A lysine held between two acidic binder side chains marked one end of the site on bacterial cyclic pyranopterin monophosphate synthase. From there the site ran along a largely hydrophobic helical face to a loop rich in glycine and lysine.

Target sequence: MGEFTHFNNSGRAKMVDVSEKSMTKREAVAQGRIYMAPETIAKVLEGQMKKGDVLSVAQVGGILGAKKTWDLIPMCHNIMISGLDIEFKVVEDKSYIEATCVAKTSGATGIEMEALTGVSVALLTIYDMCKAVDKKMNIGHISLLSKTGGKTDFFG

Starting minibinder, 89 residues long: SEDSAADDENIGGGEAGETQRNDNKTLRAIFRAFRLFISERDYKSAETTLNAIRKPIKLMRFQKVPIFKKFLARYERQKATLAERLRQQ

Backbone model:
Amino acid sequence: MGEFTHFNNSGRAKMVDVSEKSMTKREAVAQGRIYMAPETIAKVLEGQMKKGDVLSVAQVGGILGAKKTWDLIPMCHNIMISGLDIEFKVVEDKSYIEATCVAKTSGATGIEMEALTGVSVALLTIYDMCKAVDKKMNIGHISLLSKTGGKTDFFG
Amino acid sequence: SEDSAADDENIGGGEAGETQRNDNKTLRAIFRAFRLFISERDYKSAETTLNAIRKPIKLMRFQKVPIFKKFLARYERQKATLAERLRQQ
């Protein structure tokens, strides 16, 4: 007998315990902001009309960042991301751009770090692209809004 | 190689030259991201990179930026690659 499998009278109990820790559909939503001068926001909006926009590049940057989370955060596992979306909202009257990352997987591990990293790198990409024209930008309010599909759901 | 900044050596100095070098660097990074997304079969993200490239390339043509033809050719090859991958799935 080359395997360490034993069935008691309830043989399914051991298998059920393993399957209860197995794959679930998991989602996390993270959000953050970059504050910038009103003239900088105006240039971001103008660029969307003229040359290809900062936000499209930042979306790519954030997606790359989320996929590399396991390389950046030492305790994170490599996770197969099944869905990843980054959206932006320009809040002109309050002088910030808000990034929202929704990350999805099927797995045994939550995906909140990937969502947080996606937002963070998207905002850093905006910072990098605007830094020549705005010297006083501030990244803040990076938080987890929700995570679902693990043992306990979270809603911020 | 296509990721090399060798073509940027002829860009002048000053603020305009620095802006052009940064734009070229940004486009090269997005072109590299496409290859990663294709290798991972993440075709939605691959398409996102093409969308981020299209408008900058149109502007380079309008502004007569010297590297425009090389970037346009690379964009067209990547677009064809994505189309082929979508046909195969």

All structures and binding effects described here were predicted by computation, and none was measured.

That lysine, the target's K67, formed salt bridges with binder residues E40 and D42. The binder's second and third helices covered the target's V57, V60, I63 and L64, and the third also reached the target loop around K51 and G52. Each step made one substitution in the running best, initially this starting design.

With A to I at position 52, the binder's predicted hold on the target loosened. The alanine, on the third helix, had rested against target S56, whereas the isoleucine variant could not be placed reliably. A branched side chain was probably too bulky where the helices met.

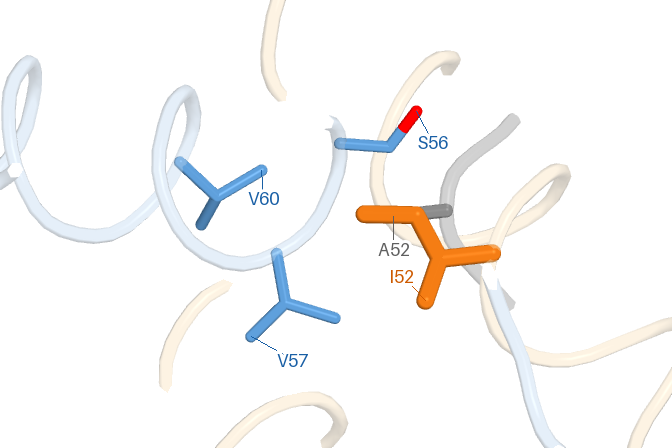
A to I at position 52, with the old side chain in gray, the new one in orange, and target residues S56, V57 and V60 in blue. The close-ups each come from a single predicted structure, whose polar contacts are dashed; the description keeps to bonds found in a majority of the models.

Grafting S to V at position 45 onto the running best weakened its modelled grip. This third-helix serine had touched target I63. Valine might seem a natural partner for isoleucine, but no dependable binding arrangement emerged, leaving no new contacts to explain the loss.

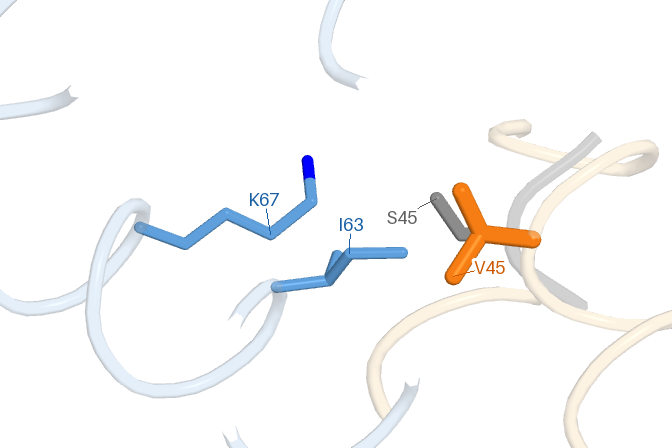
S to V at position 45, beside target I63 and K67.

For T to Y at position 26, the computed verdict was neutral. On the second helix, threonine had leaned on target V57. Tyrosine instead reached target M129 and made hydrogen bonds to target D128, including its backbone. The new contacts apparently only compensated for what was given up, and threonine stayed.

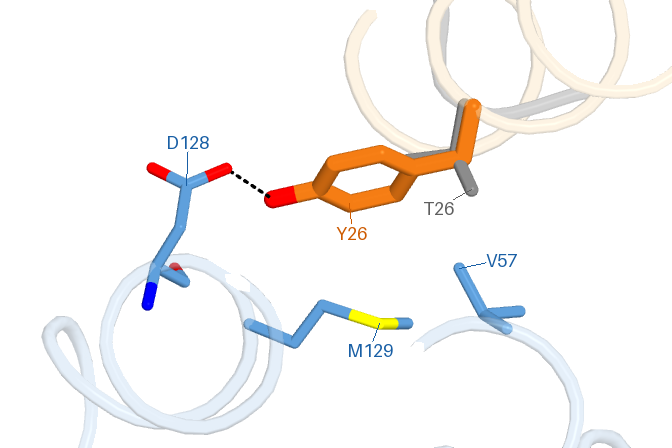
T to Y at position 26, with target V57, D128 and M129.

With P to N at position 56, the predicted hold tightened greatly. Proline had simply lain against target G52, while asparagine packed against target D53 and hydrogen-bonded to both its backbone and target S56. Binder L59 also gained contact with target D53, and binder I30 moved from target V57 to V60. The amide probably suited this polar patch, and removing proline may also have steadied the third helix. This variant became the running best.

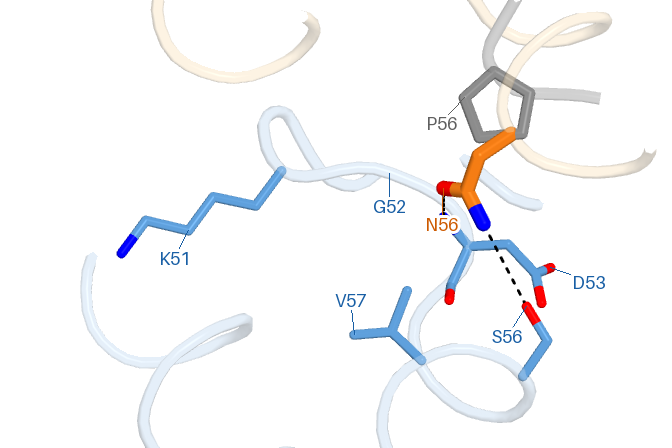
P to N at position 56, with target G52, D53 and S56.

Putting K to N at position 55 into the running best sharply loosened its expected grip. The third-helix lysine had only grazed target D53 and S56. Asparagine settled against target K51 and binder T26 picked up target V57, but binder N56 lost its hydrogen bond to target S56. Disturbing that neighbor may have contributed to the cost.

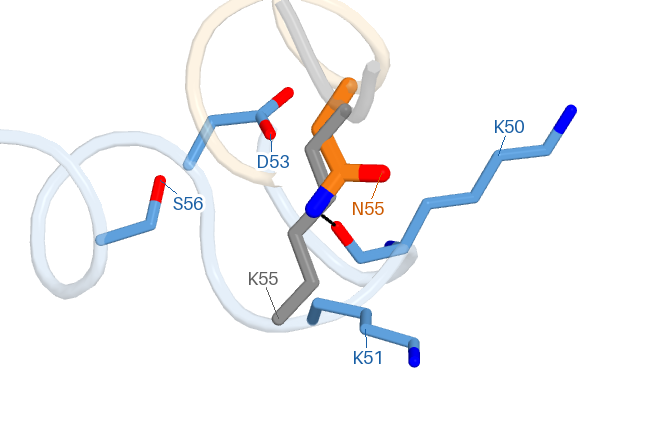
K to N at position 55, near target K51, D53 and S56.

The prediction for E to V at position 15 was a loss. The glutamate, on the second helix, had formed a salt bridge with target K50, and valine found no lasting partner. The charge pair therefore seemed useful, even at the edge of the site.

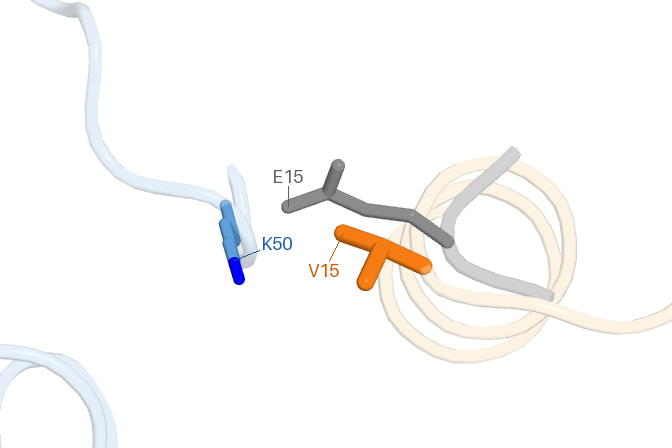
E to V at position 15, with target K50.

With F to K at position 62, the modelled hold grew tighter, and the substitution was carried forward. Neither side chain touched the target consistently from this third-helix position, although binder T26 gained contact with target V57. Lysine generally tolerates exposure to water better than phenylalanine, but direct contacts did not explain the gain.

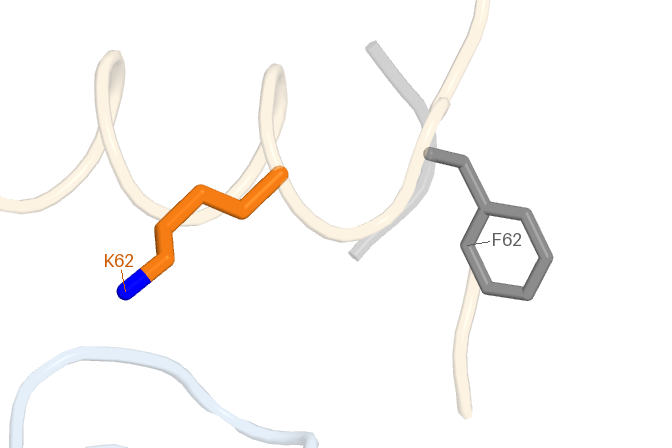
F to K at position 62, with the old binder laid onto the new pose and no target residue near enough to draw.

Grafting N to W at position 22 onto the running best left its predicted grip about the same. On the second helix, asparagine had touched target K51. Tryptophan lay against target K50 and G52 instead, and binder I30 regained target V57. The larger side chain seemed merely to trade one loop contact for others, and it was not kept.

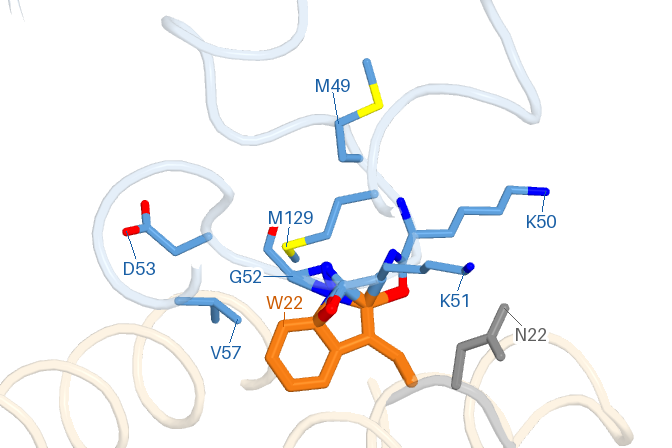
N to W at position 22, beside target K50, K51 and G52.

K to N at position 55 was tried again, now alongside binder K62, and the computed verdict was a loss. Lysine had been packing against target D53, while asparagine again turned to target K51. This time binder T26 lost a hydrogen bond to the backbone of that same K51. In both backgrounds, the substitution appeared to unsettle a hydrogen bond made by another residue.

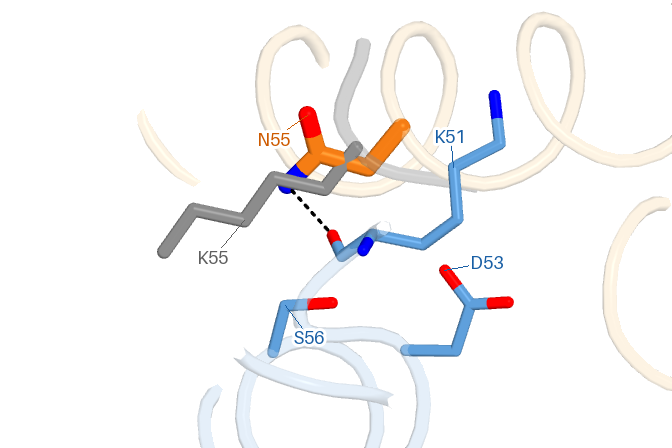
K to N at position 55, with target K51, D53 and S56.

With D to E at position 42, the predicted hold became far weaker. From the loop between the binder's second and third helices, aspartate had both packed against target K67 and formed a salt bridge with it. Glutamate kept the bridge but lost the packing. Since the charge was unchanged, the extra methylene group probably spoiled a close fit.

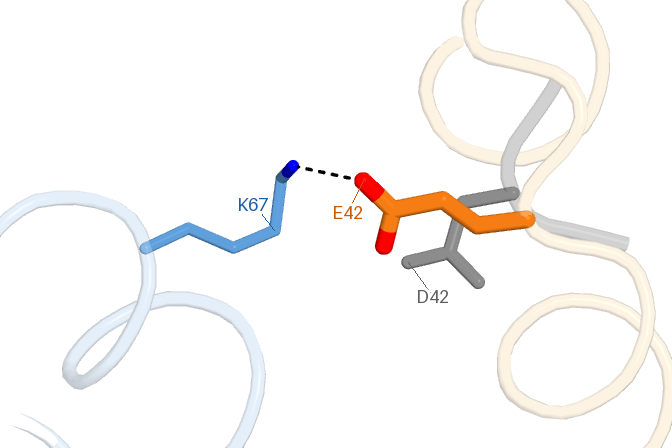
D to E at position 42, facing target K67.

Introducing I to V at position 30 reduced the modelled grip of the running best. Isoleucine had reached from the second helix to target V60, whereas valine, one carbon smaller, touched target V57 instead. The longer side chain likely filled this hydrophobic space better.

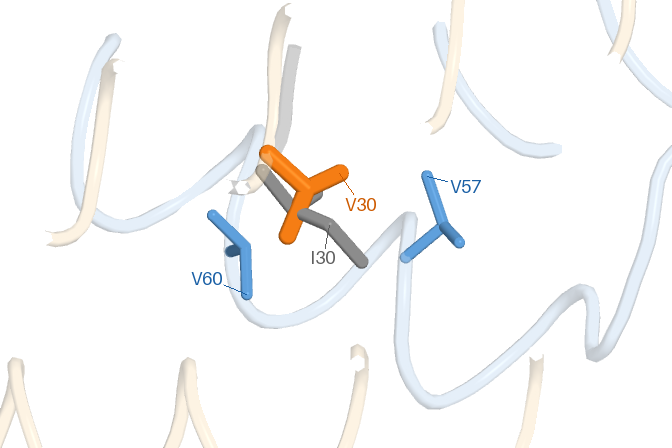
I to V at position 30, with target V57 and V60.

N to R at position 56 came out as a large predicted loss. Arginine formed a salt bridge with target D53, but gave up asparagine's hydrogen bonds to the target's D53 backbone and S56. The binder shifted, bringing its K55 against target K51, G52 and S56, while its N22 and T26 lost target K51 and its I30 lost target V60. Accommodating the long side chain apparently cost more than the charge pair returned.

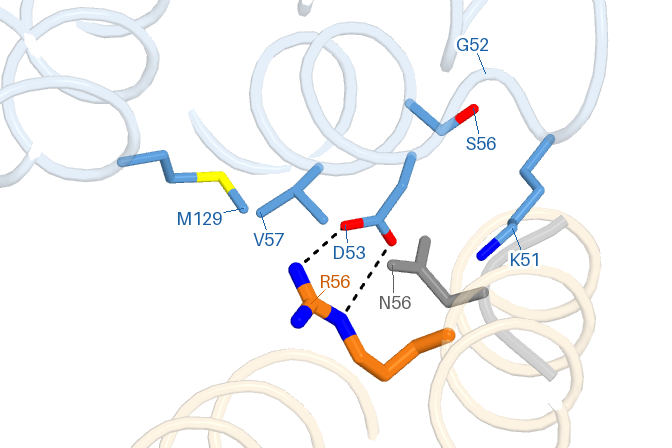
N to R at position 56, among target K51, G52, D53 and S56.

With D to S at position 42, the expected hold loosened greatly. Aspartate had supplied packing and a salt bridge to target K67, and with serine the complex could not be modelled with confidence. Together with the glutamate result, this suggested that the position needed both a negative charge and a short reach.

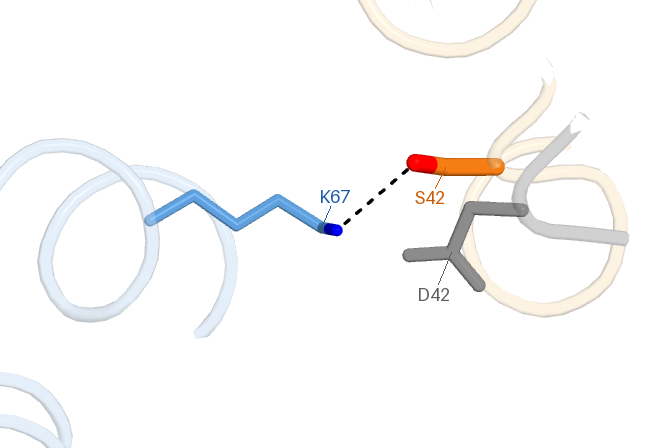
D to S at position 42, beside target K67.

Grafting A to M at position 52 onto the running best severely weakened its predicted grip. Where alanine had fitted against target S56, methionine left the binder without a trustworthy placement. A flexible side chain had now fared poorly here as well as a branched one, pointing to size as the likely problem.

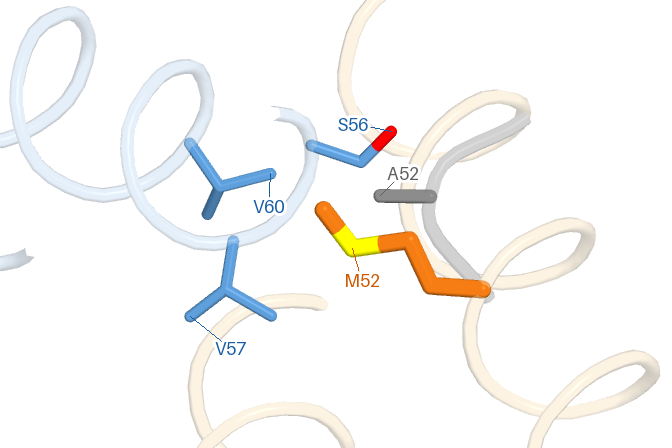
A to M at position 52, with target S56, V57 and V60.

For A to G at position 33, the computed verdict was a loss. Alanine's methyl group had sat against target L64, which glycine scarcely reached, and binder T48 lost contact with target I63. Glycine probably left a small gap and may also have made the second helix less stable.

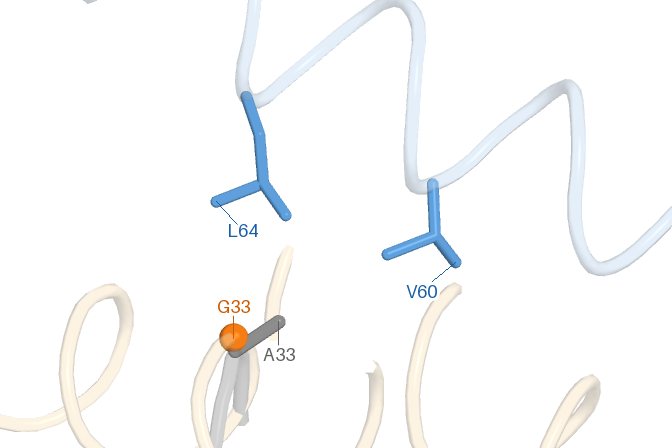
A to G at position 33, near target V60 and L64.

With D to F at position 23, the predicted hold tightened, and the variant became the running best. The second-helix aspartate had only brushed target K50, K51 and G52, whereas phenylalanine packed against all three. On the third helix, binder K62 gained a hydrogen bond to the backbone of target E46, and binder Q63 to the backbones of target G47 and M49. Lysine's hydrocarbon stem and glycine's exposed backbone can both support an aromatic ring, which may explain why it outdid an acid beside this positively charged stretch.

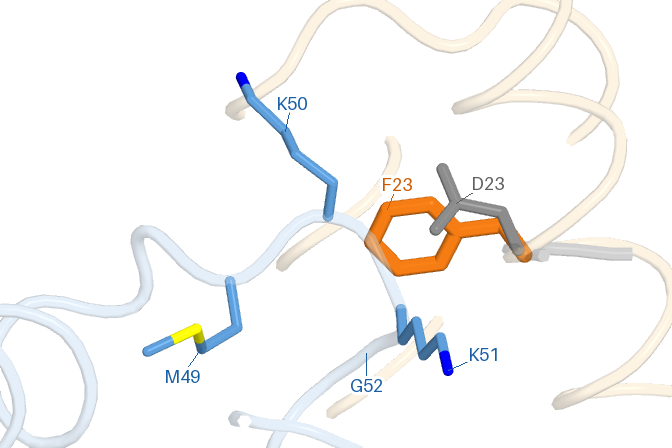
D to F at position 23, with target M49, K50, K51 and G52.

The best design overall combined P to N at position 56, F to K at position 62 and D to F at position 23. It was predicted to bind far better than the start, and its interface was modelled with confidence.

Final sequence: SEDSAADDENIGGGEAGETQRNFNKTLRAIFRAFRLFISERDYKSAETTLNAIRKNIKLMRKQKVPIFKKFLARYERQKATLAERLRQQ

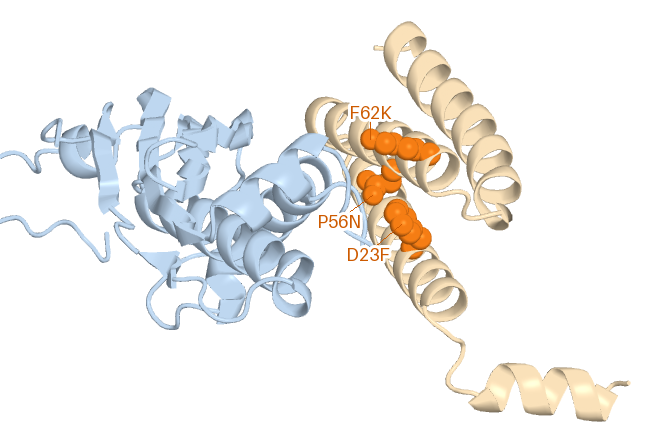
The whole final complex, with the target in pale blue, the binder in pale orange and the side chains that differ from the start as orange spheres.

Along the target's helical face, the predictions favored closely sized hydrophobic side chains on the binder: isoleucine at position 30 against target V60, alanine at 33 against target L64, and alanine at 52 against target S56. At target K67, they favored a short acid at binder position 42. Binder F37 and E40 also held that end of the site, though neither was varied.

Around the target's loop, they favored a compact hydrogen-bonding amide at binder position 56, an aromatic ring at 23, glutamate over valine at 15, and lysines at 55 and 62. Large aromatics at 22 or 26 brought no clear predicted benefit. The choices to avoid were added bulk at 52, smaller side chains at 30 or 33, valine at 45, asparagine at 55, proline or arginine at 56, and a longer or uncharged residue at 42. At both 42 and 56, a complementary charge was not enough, and the predictions preferred the side chain whose length appeared to fit.